Nanobody variants against cell division protein ZapA

Target, ZapA from Jeotgalicoccus: MGERKTRIAVKIYNEYYTLVGTDSEEHLRKVAEEVDSNITAIASNSPGLDTTRKAVLTACNIMDDYIKLKEKYEALEKEHSALKKGN

Starting nanobody, numbered sequentially along the chain: ELQLVESGGGLVQAGGSLTVSCAASGFLLDLRPTHWSRQAPGKERELVATIDYDGNINYADTVKGRFTISRDNAKNTLYLQMNSLKPEDTAMYYCARKLGFIPGLVYWGQGTQVTVSG

In silico complex, binder last:
């Protein structure tokens, strides 16, 4: 039995892309909306960057948040494991 | 979707107090430095108060001792408590969060107007 693939057209920073994946359409649209919101924020506040540089900075900003959230998650998991052991 | 929505502005008499708030969605405020800035008519936007990743707080000299910045991480909301207000505090107050790696690059809210009469 093969995995069902979702294929949708989304608009990110005024350009259309096709997203393909095994996640729900709702999830893929949410990913596109979050990327669009982030690159729009960079564009509104960036003096004279071309689209490629805006995209790279957007990726850097998202990855920075991801790394920080991962650290908080790992700390919370360690704390949770300790509490479960103490119970 | 990224949003910073300021609220709580209004008209207040000199010597009065007012708290403005900034609700964030689409990102967590405690992951990066955030701040309040203000812009009076015909003037440049100026920094009022900051709170950084580690929780360190700084104030502009013009508001030190009168204003208090705070952040509620559970509500993802930034606050500015303003006491002993003066007419020169009249301005549009903006909430801002730094966007990583480019010095001076910030995401701004739409602002909330504070008007101090007297």
């Amino acid at each position: 039995m093969g995995e069902r693939k979702t294929r949708i057209a989304v608009k990110i920073y005024n350009e259309y892309y096709t997203l393909v994946g095994t996640d729900s359409e709702e999830h893929l649209r949410k990913v596109a909306e979050e990327v669009d919101s982030n690159i729009t924020a960079i564009a509104s506040n960036s003096p004279g960057l071309d689209t490629t540089r805006k995209a790279v900075l957007t990726a850097c900003n998202i990855m920075d948040d991801y790394i920080k959230l991962k650290e908080k998650y790992e700390a919370l998991e360690k704390e949770h494991s300790a509490l479960k052991k103490g119970n | 979707e990224l949003q910073l929505v300021e609220s709580g502005g209004g008209l207040v008499q000199a010597g009065g107090s007012l708290t403005v708030s900034c609700a964030a969605s689409g990102f967590l405020l405690d992951l990066r430095p955030t701040h309040w800035s203000r812009q009076a008519p015909g003037k440049e936007r100026e920094l009022v108060a900051t709170i950084d990743y580690d929780g360190n707080i700084n104030y502009a000299d013009t508001v030190k001792g009168r204003f208090t910045i705070s952040r509620d991480n559970a509500k993802n909301t930034l606050y500015l408590q303003m006491n002993s207000l003066k007419p020169e505090d009249t301005a549009m107050y903006y909430c801002a969060r730094k966007l990583g790696f480019i010095p001076g690059l910030v995401y701004w809210g739409q602002g909330t107007q504070v008007t101090v009469s007297g």

All structures and effects on binding come from a computer model, and none is measured.

1. What does L31V do in CDR1? The mutant ranks lower than the starting design, which remains the template. The binder's L31 lies against target residues D65, K68, L69 and K72 and makes a backbone hydrogen bond to K68. With valine, no reliable binding arrangement is found. The shorter side chain probably cannot cover this stretch of helix as leucine does.

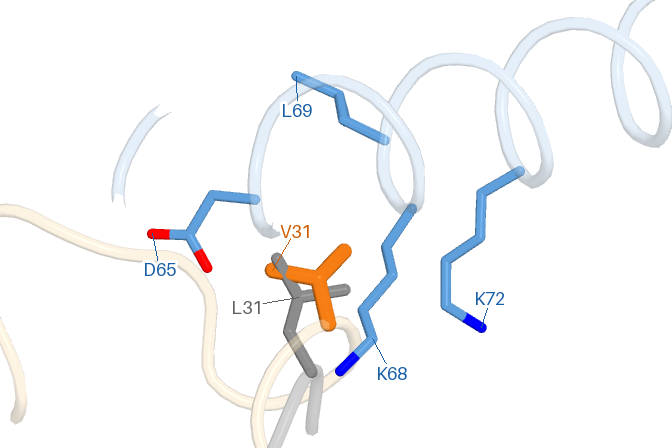
L31V near target D65, K68, L69 and K72, with the old side chain gray, the new one orange and target residues blue. Here and below, any dashes link polar atoms that lie close in one sampled model; a bond that most other predictions lack is treated as absent in the text.

2. How does Y53F fare in CDR2? Predicted binding is about the same, and the template is kept. Tyrosine only grazes the target's K68 and E71, and phenylalanine grazes K68 alone, so the hydroxyl group appears to contribute little.

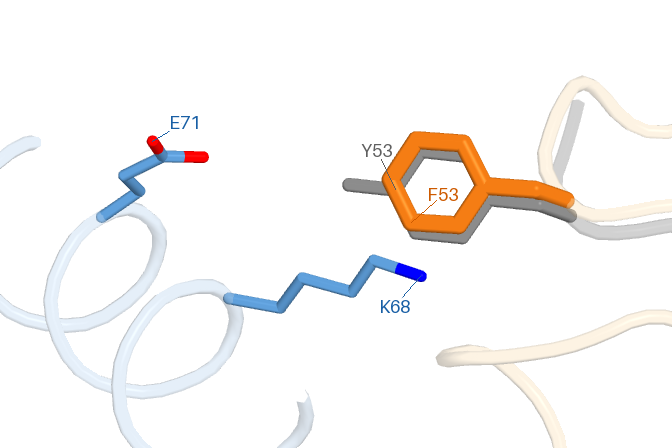
Y53F beside target K68 and E71.

3. What follows from G26Q in CDR1? The ranking hardly moves, so glycine stays. Glutamine turns a glancing contact with the target's E34 into closer packing, but resting a flexible polar side chain there seems to bring no net benefit.

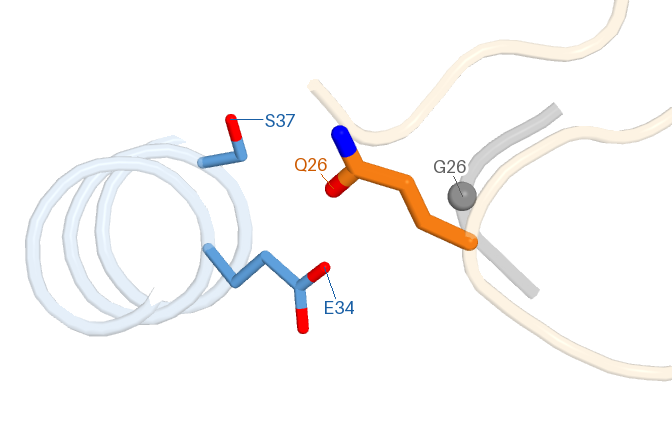
G26Q with target E34 and S37.

4. What happens when G100A and V106Y are combined in CDR3? The modelled interface improves, and this mutant becomes the template. Alanine keeps glycine's backbone hydrogen bond to target N61, while tyrosine, like valine, only brushes target N45. Nearby, the binder's L99 now settles against N45. Alanine may stiffen the loop, or tyrosine may shift it, but neither substitution can be credited alone.

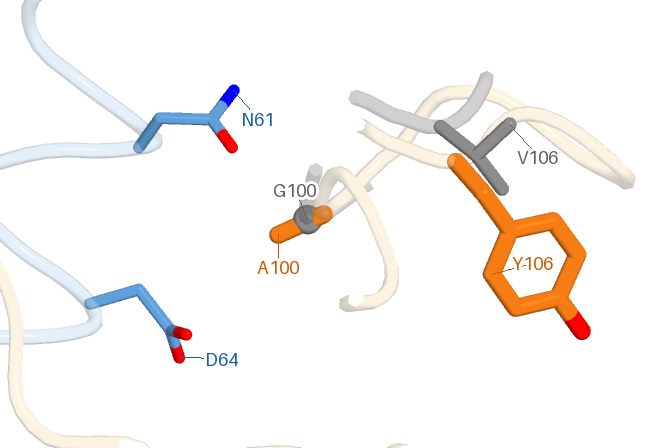
G100A and V106Y, shown with target N61 and D64.

5. Does I102V in CDR3 make a difference? Expected affinity is essentially unchanged, and the template retains isoleucine. Both side chains rest against the target's L57, suggesting that this hydrophobic contact tolerates the loss of a methyl group.

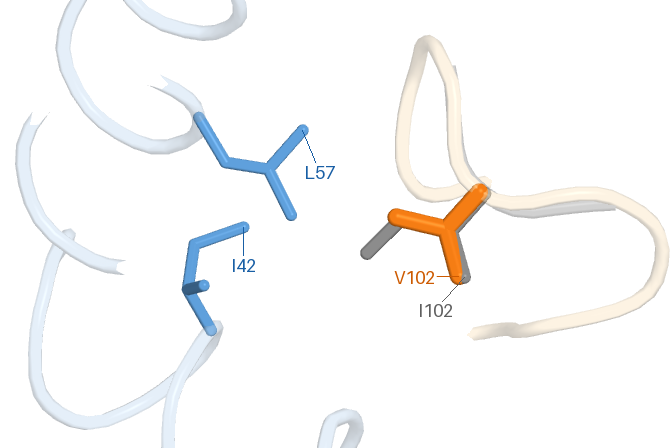
I102V near target I42 and L57.

6. What is the effect of R32Y in CDR1? The mutant is predicted to bind far worse and is set aside. Arginine forms salt bridges with the target's D64 and D65 and hydrogen bonds to both the side chain and backbone of its N61. The tyrosine mutant cannot be placed on the target with confidence. A positive hydrogen bond donor seems well suited to this acidic patch, even with the target's positive K68 close by.

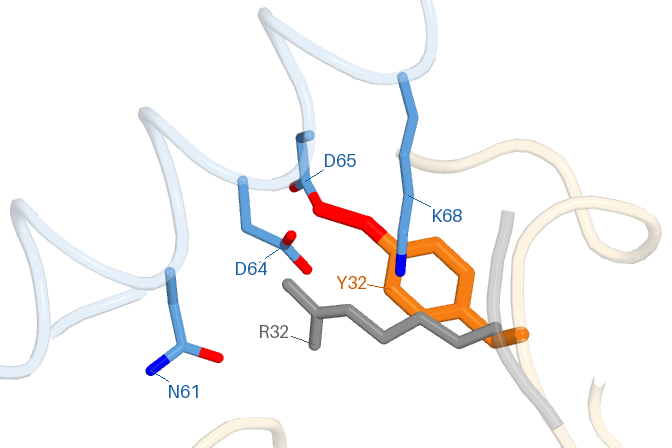
R32Y with target N61, D64, D65 and K68.

7. How do L29V and T34W act together in CDR1? They are predicted to impair binding and are not kept. Neither position holds a lasting contact with the target before or after, so the contacts do not explain the result. An altered loop shape is one possibility.

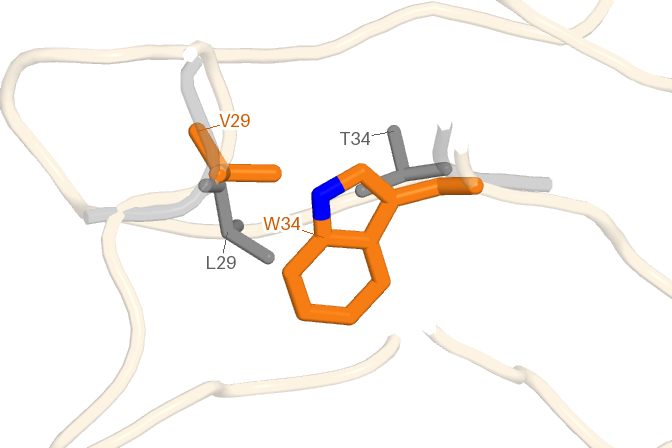
L29V and T34W, with no target residue close enough to be drawn.

8. Where does a mutant with L28T in CDR1 and Y106A in CDR3 rank? It ranks lower, leaving the template in place. Threonine meets target L69 more closely than leucine does, and the binder's L31 also gains contact with L69. Alanine, like tyrosine, only skims target N45. These contacts offer no clear reason for the decline, and either substitution could be responsible.

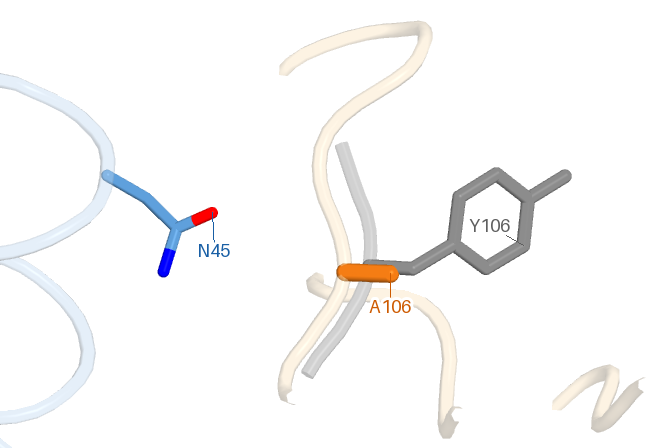
Y106A beside target N45.

9. What comes of pairing L99H with F101L in CDR3? The pair is expected to reduce affinity and is dropped. In the template, L99 leans on target N45, and the F101 ring lies against target C60 and D64. The mutant yields no dependable model of the complex. Histidine is more polar than leucine, and leucine lacks phenylalanine's broad face, so either change might loosen the packing.

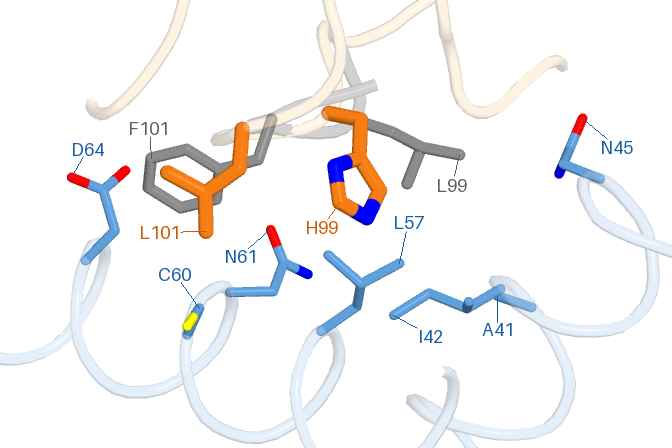
L99H and F101L among target residues including N45, C60 and D64.

10. How does CDR3 respond to R97F with L99I? The modelled interface deteriorates, and the template stands. Phenylalanine cannot form the salt bridge that R97 makes with target D65, while isoleucine reshapes the side chain that meets target N45. The mutant's position on the target is uncertain. Loss of the charge is a plausible cause, though the two effects cannot be separated.

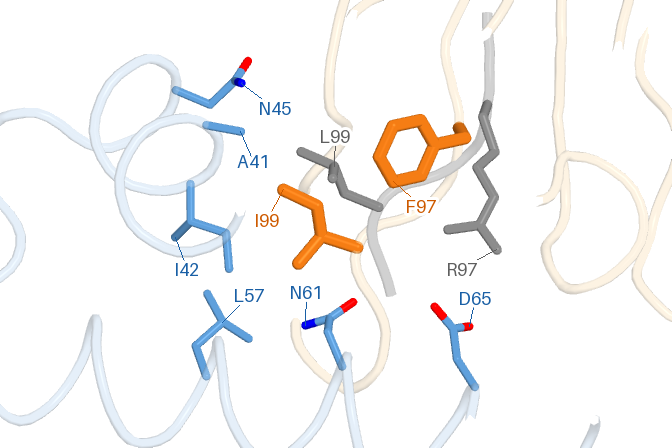
R97F and L99I with target residues including N45 and D65.

11. What does F101D do in CDR3? It is predicted to impair binding severely, so phenylalanine stays. The ring that covers target C60 and D64 gives way to a short, negative side chain, and no trustworthy bound arrangement emerges. Lost packing and repulsion from D64 probably both contribute.

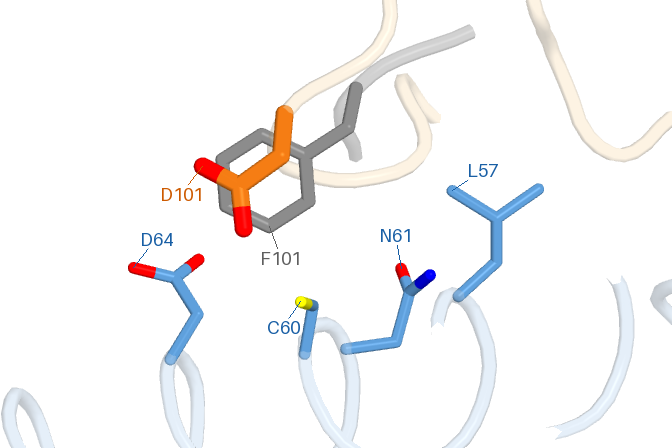
F101D near target L57, C60, N61 and D64.

12. How does R32N in CDR1 compare with the template? It ranks far lower and is discarded. Asparagine can form hydrogen bonds, but it lacks the length and charge with which arginine engages target N61, D64 and D65, and the complex is no longer modelled reliably. Since tyrosine also fares badly here, hydrogen bonding ability alone seems insufficient.

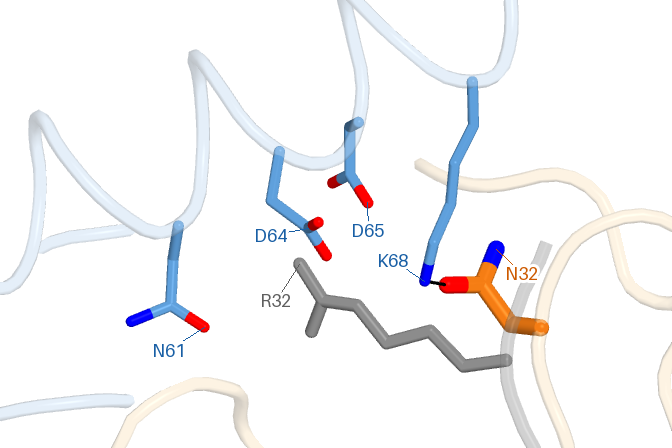
R32N with target N61, D64, D65 and K68.

13. What happens with Y53R in CDR2? The mutant is predicted to bind better and becomes the template. Tyrosine has no persistent target contact in the preceding template, whereas arginine forms a salt bridge with target E71 and lies along target K68. The binder's A100 also gains contact with target D64. The new charge pair, which phenylalanine could not offer either, seems to outweigh any repulsion from K68.

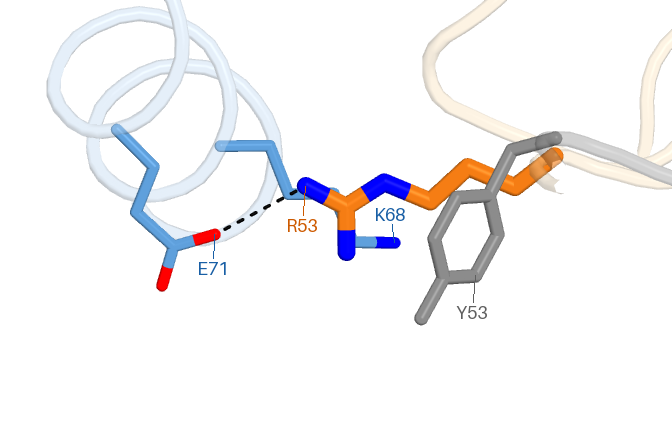
Y53R beside target K68 and E71.

14. What is the result of L105G in CDR3? It is expected to enhance affinity and is carried into the template. Glycine gives up most of leucine's contact with target N45, but its neighbours gain: the binder's I102 now nestles against target I42 and N45, and its Y106 makes a backbone hydrogen bond to N45. Removing the side chain probably lets the loop sit closer to the helix.

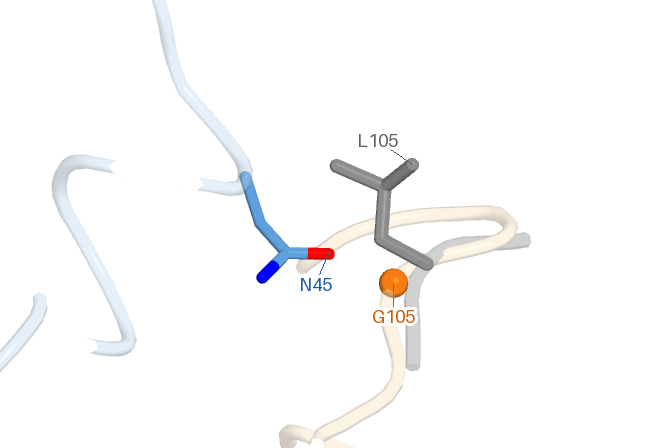
L105G next to target N45.

15. How do R97Y and G105L fare together in CDR3? The modelled interface deteriorates sharply, and neither is kept. Tyrosine replaces the salt bridge to target D65 with a hydrogen bond. Leucine again presses on target N45, and binder L28 gains contact with target L69, but the binder's L99, A100 and I102 lose their packing against target N45, D64 and I42, respectively. Undoing L105G likely explains part of the drop, and losing the charge at position 97 may add to it.

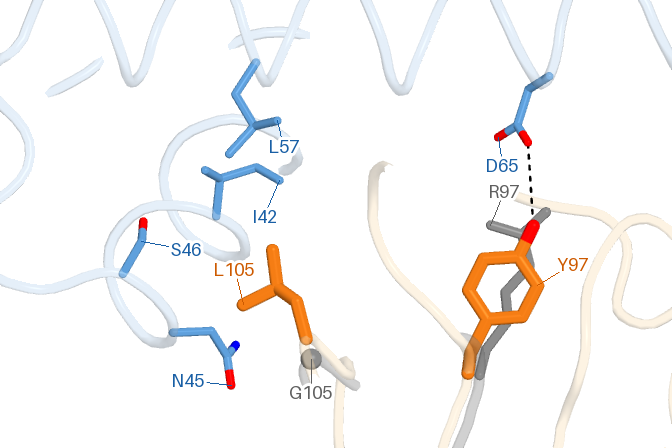
R97Y and G105L with target residues including I42, N45 and D65.

16. What follows from F101R in CDR3? The mutant is predicted to bind much worse, and the template is unchanged. Although arginine could in principle pair with target D64, no salt bridge appears. It only brushes target L57 and C60, giving up the ring's close fit against C60 and D64. This site seems to favor a nonpolar surface over either charge.

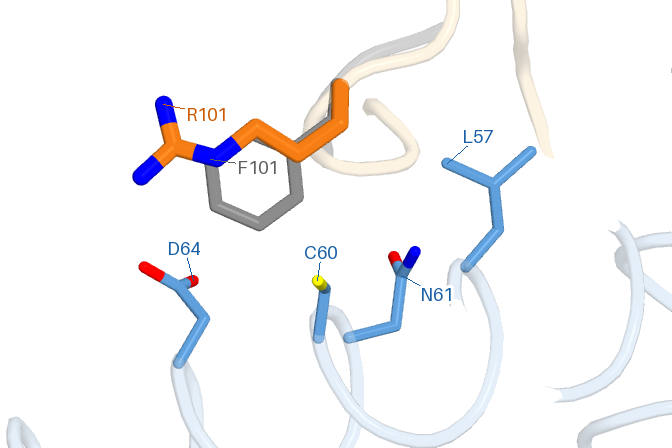
F101R near target L57, C60, N61 and D64.

17. Where does F101S in CDR3 rank? It ranks lower than the template and is not adopted. Serine loses the packing against target C60 and D64 and makes only faint contact with target L57, although the binder's A100 gains packing against target N61. The penalty is milder than with aspartate or arginine, perhaps because serine removes the ring without introducing a charge.

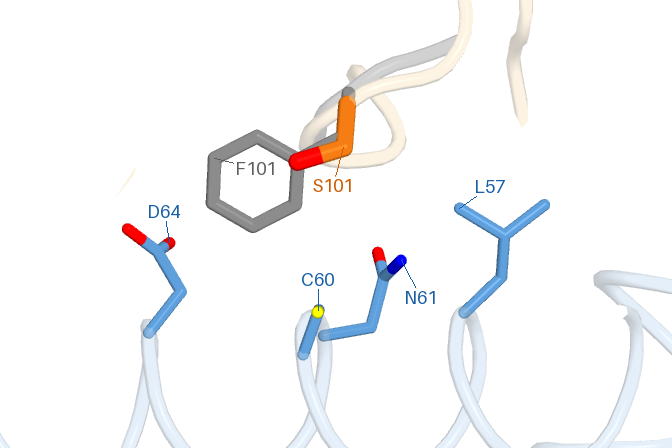
F101S near target L57, C60, N61 and D64.

The best design overall is mutant 14, which carries Y53R, G100A, L105G and V106Y. It ranks far higher than the starting nanobody, and its interface is predicted with confidence.

Its sequence: ELQLVESGGGLVQAGGSLTVSCAASGFLLDLRPTHWSRQAPGKERELVATIDRDGNINYADTVKGRFTISRDNAKNTLYLQMNSLKPEDTAMYYCARKLAFIPGGYYWGQGTQVTVSG

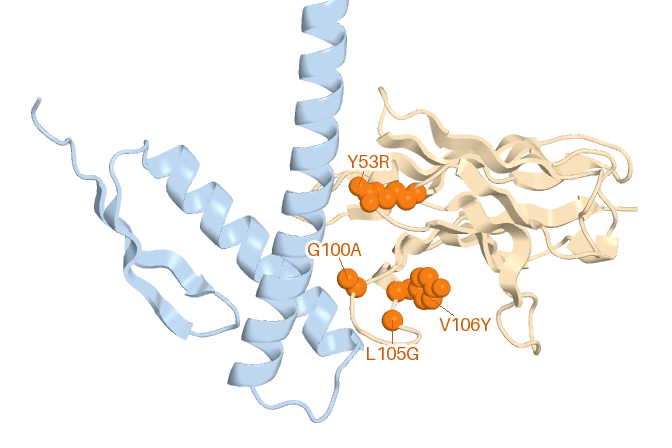
The final complex, with the target pale blue, the binder pale orange and side chains that differ from the start as orange spheres.

Against ZapA, the predictions favor long, positive side chains facing the target's acidic residues: binder R32 at D64 and D65, R97 at D65, and R53 at E71. The support for R97 is less direct, since it is changed only in paired substitutions. Alongside these, the predictions favor leucine at binder position 31, against target D65, K68 and L69, and phenylalanine at 101, against target C60 and D64. Either isoleucine or valine at 102 can meet target L57. Glycine is preferred to leucine at 105, apparently giving CDR3 room to settle, and A100 and Y106 are favored as a pair. The binder's E1, L2, D30 and Y107 also contact the target, but their preferences are untested.

The changes most strongly disfavored in the predictions are replacing R32 with a neutral residue, putting either charge in place of F101, and removing R97 while restoring bulk at 105. Shrinking L31 to valine or F101 to serine is also expected to cost affinity.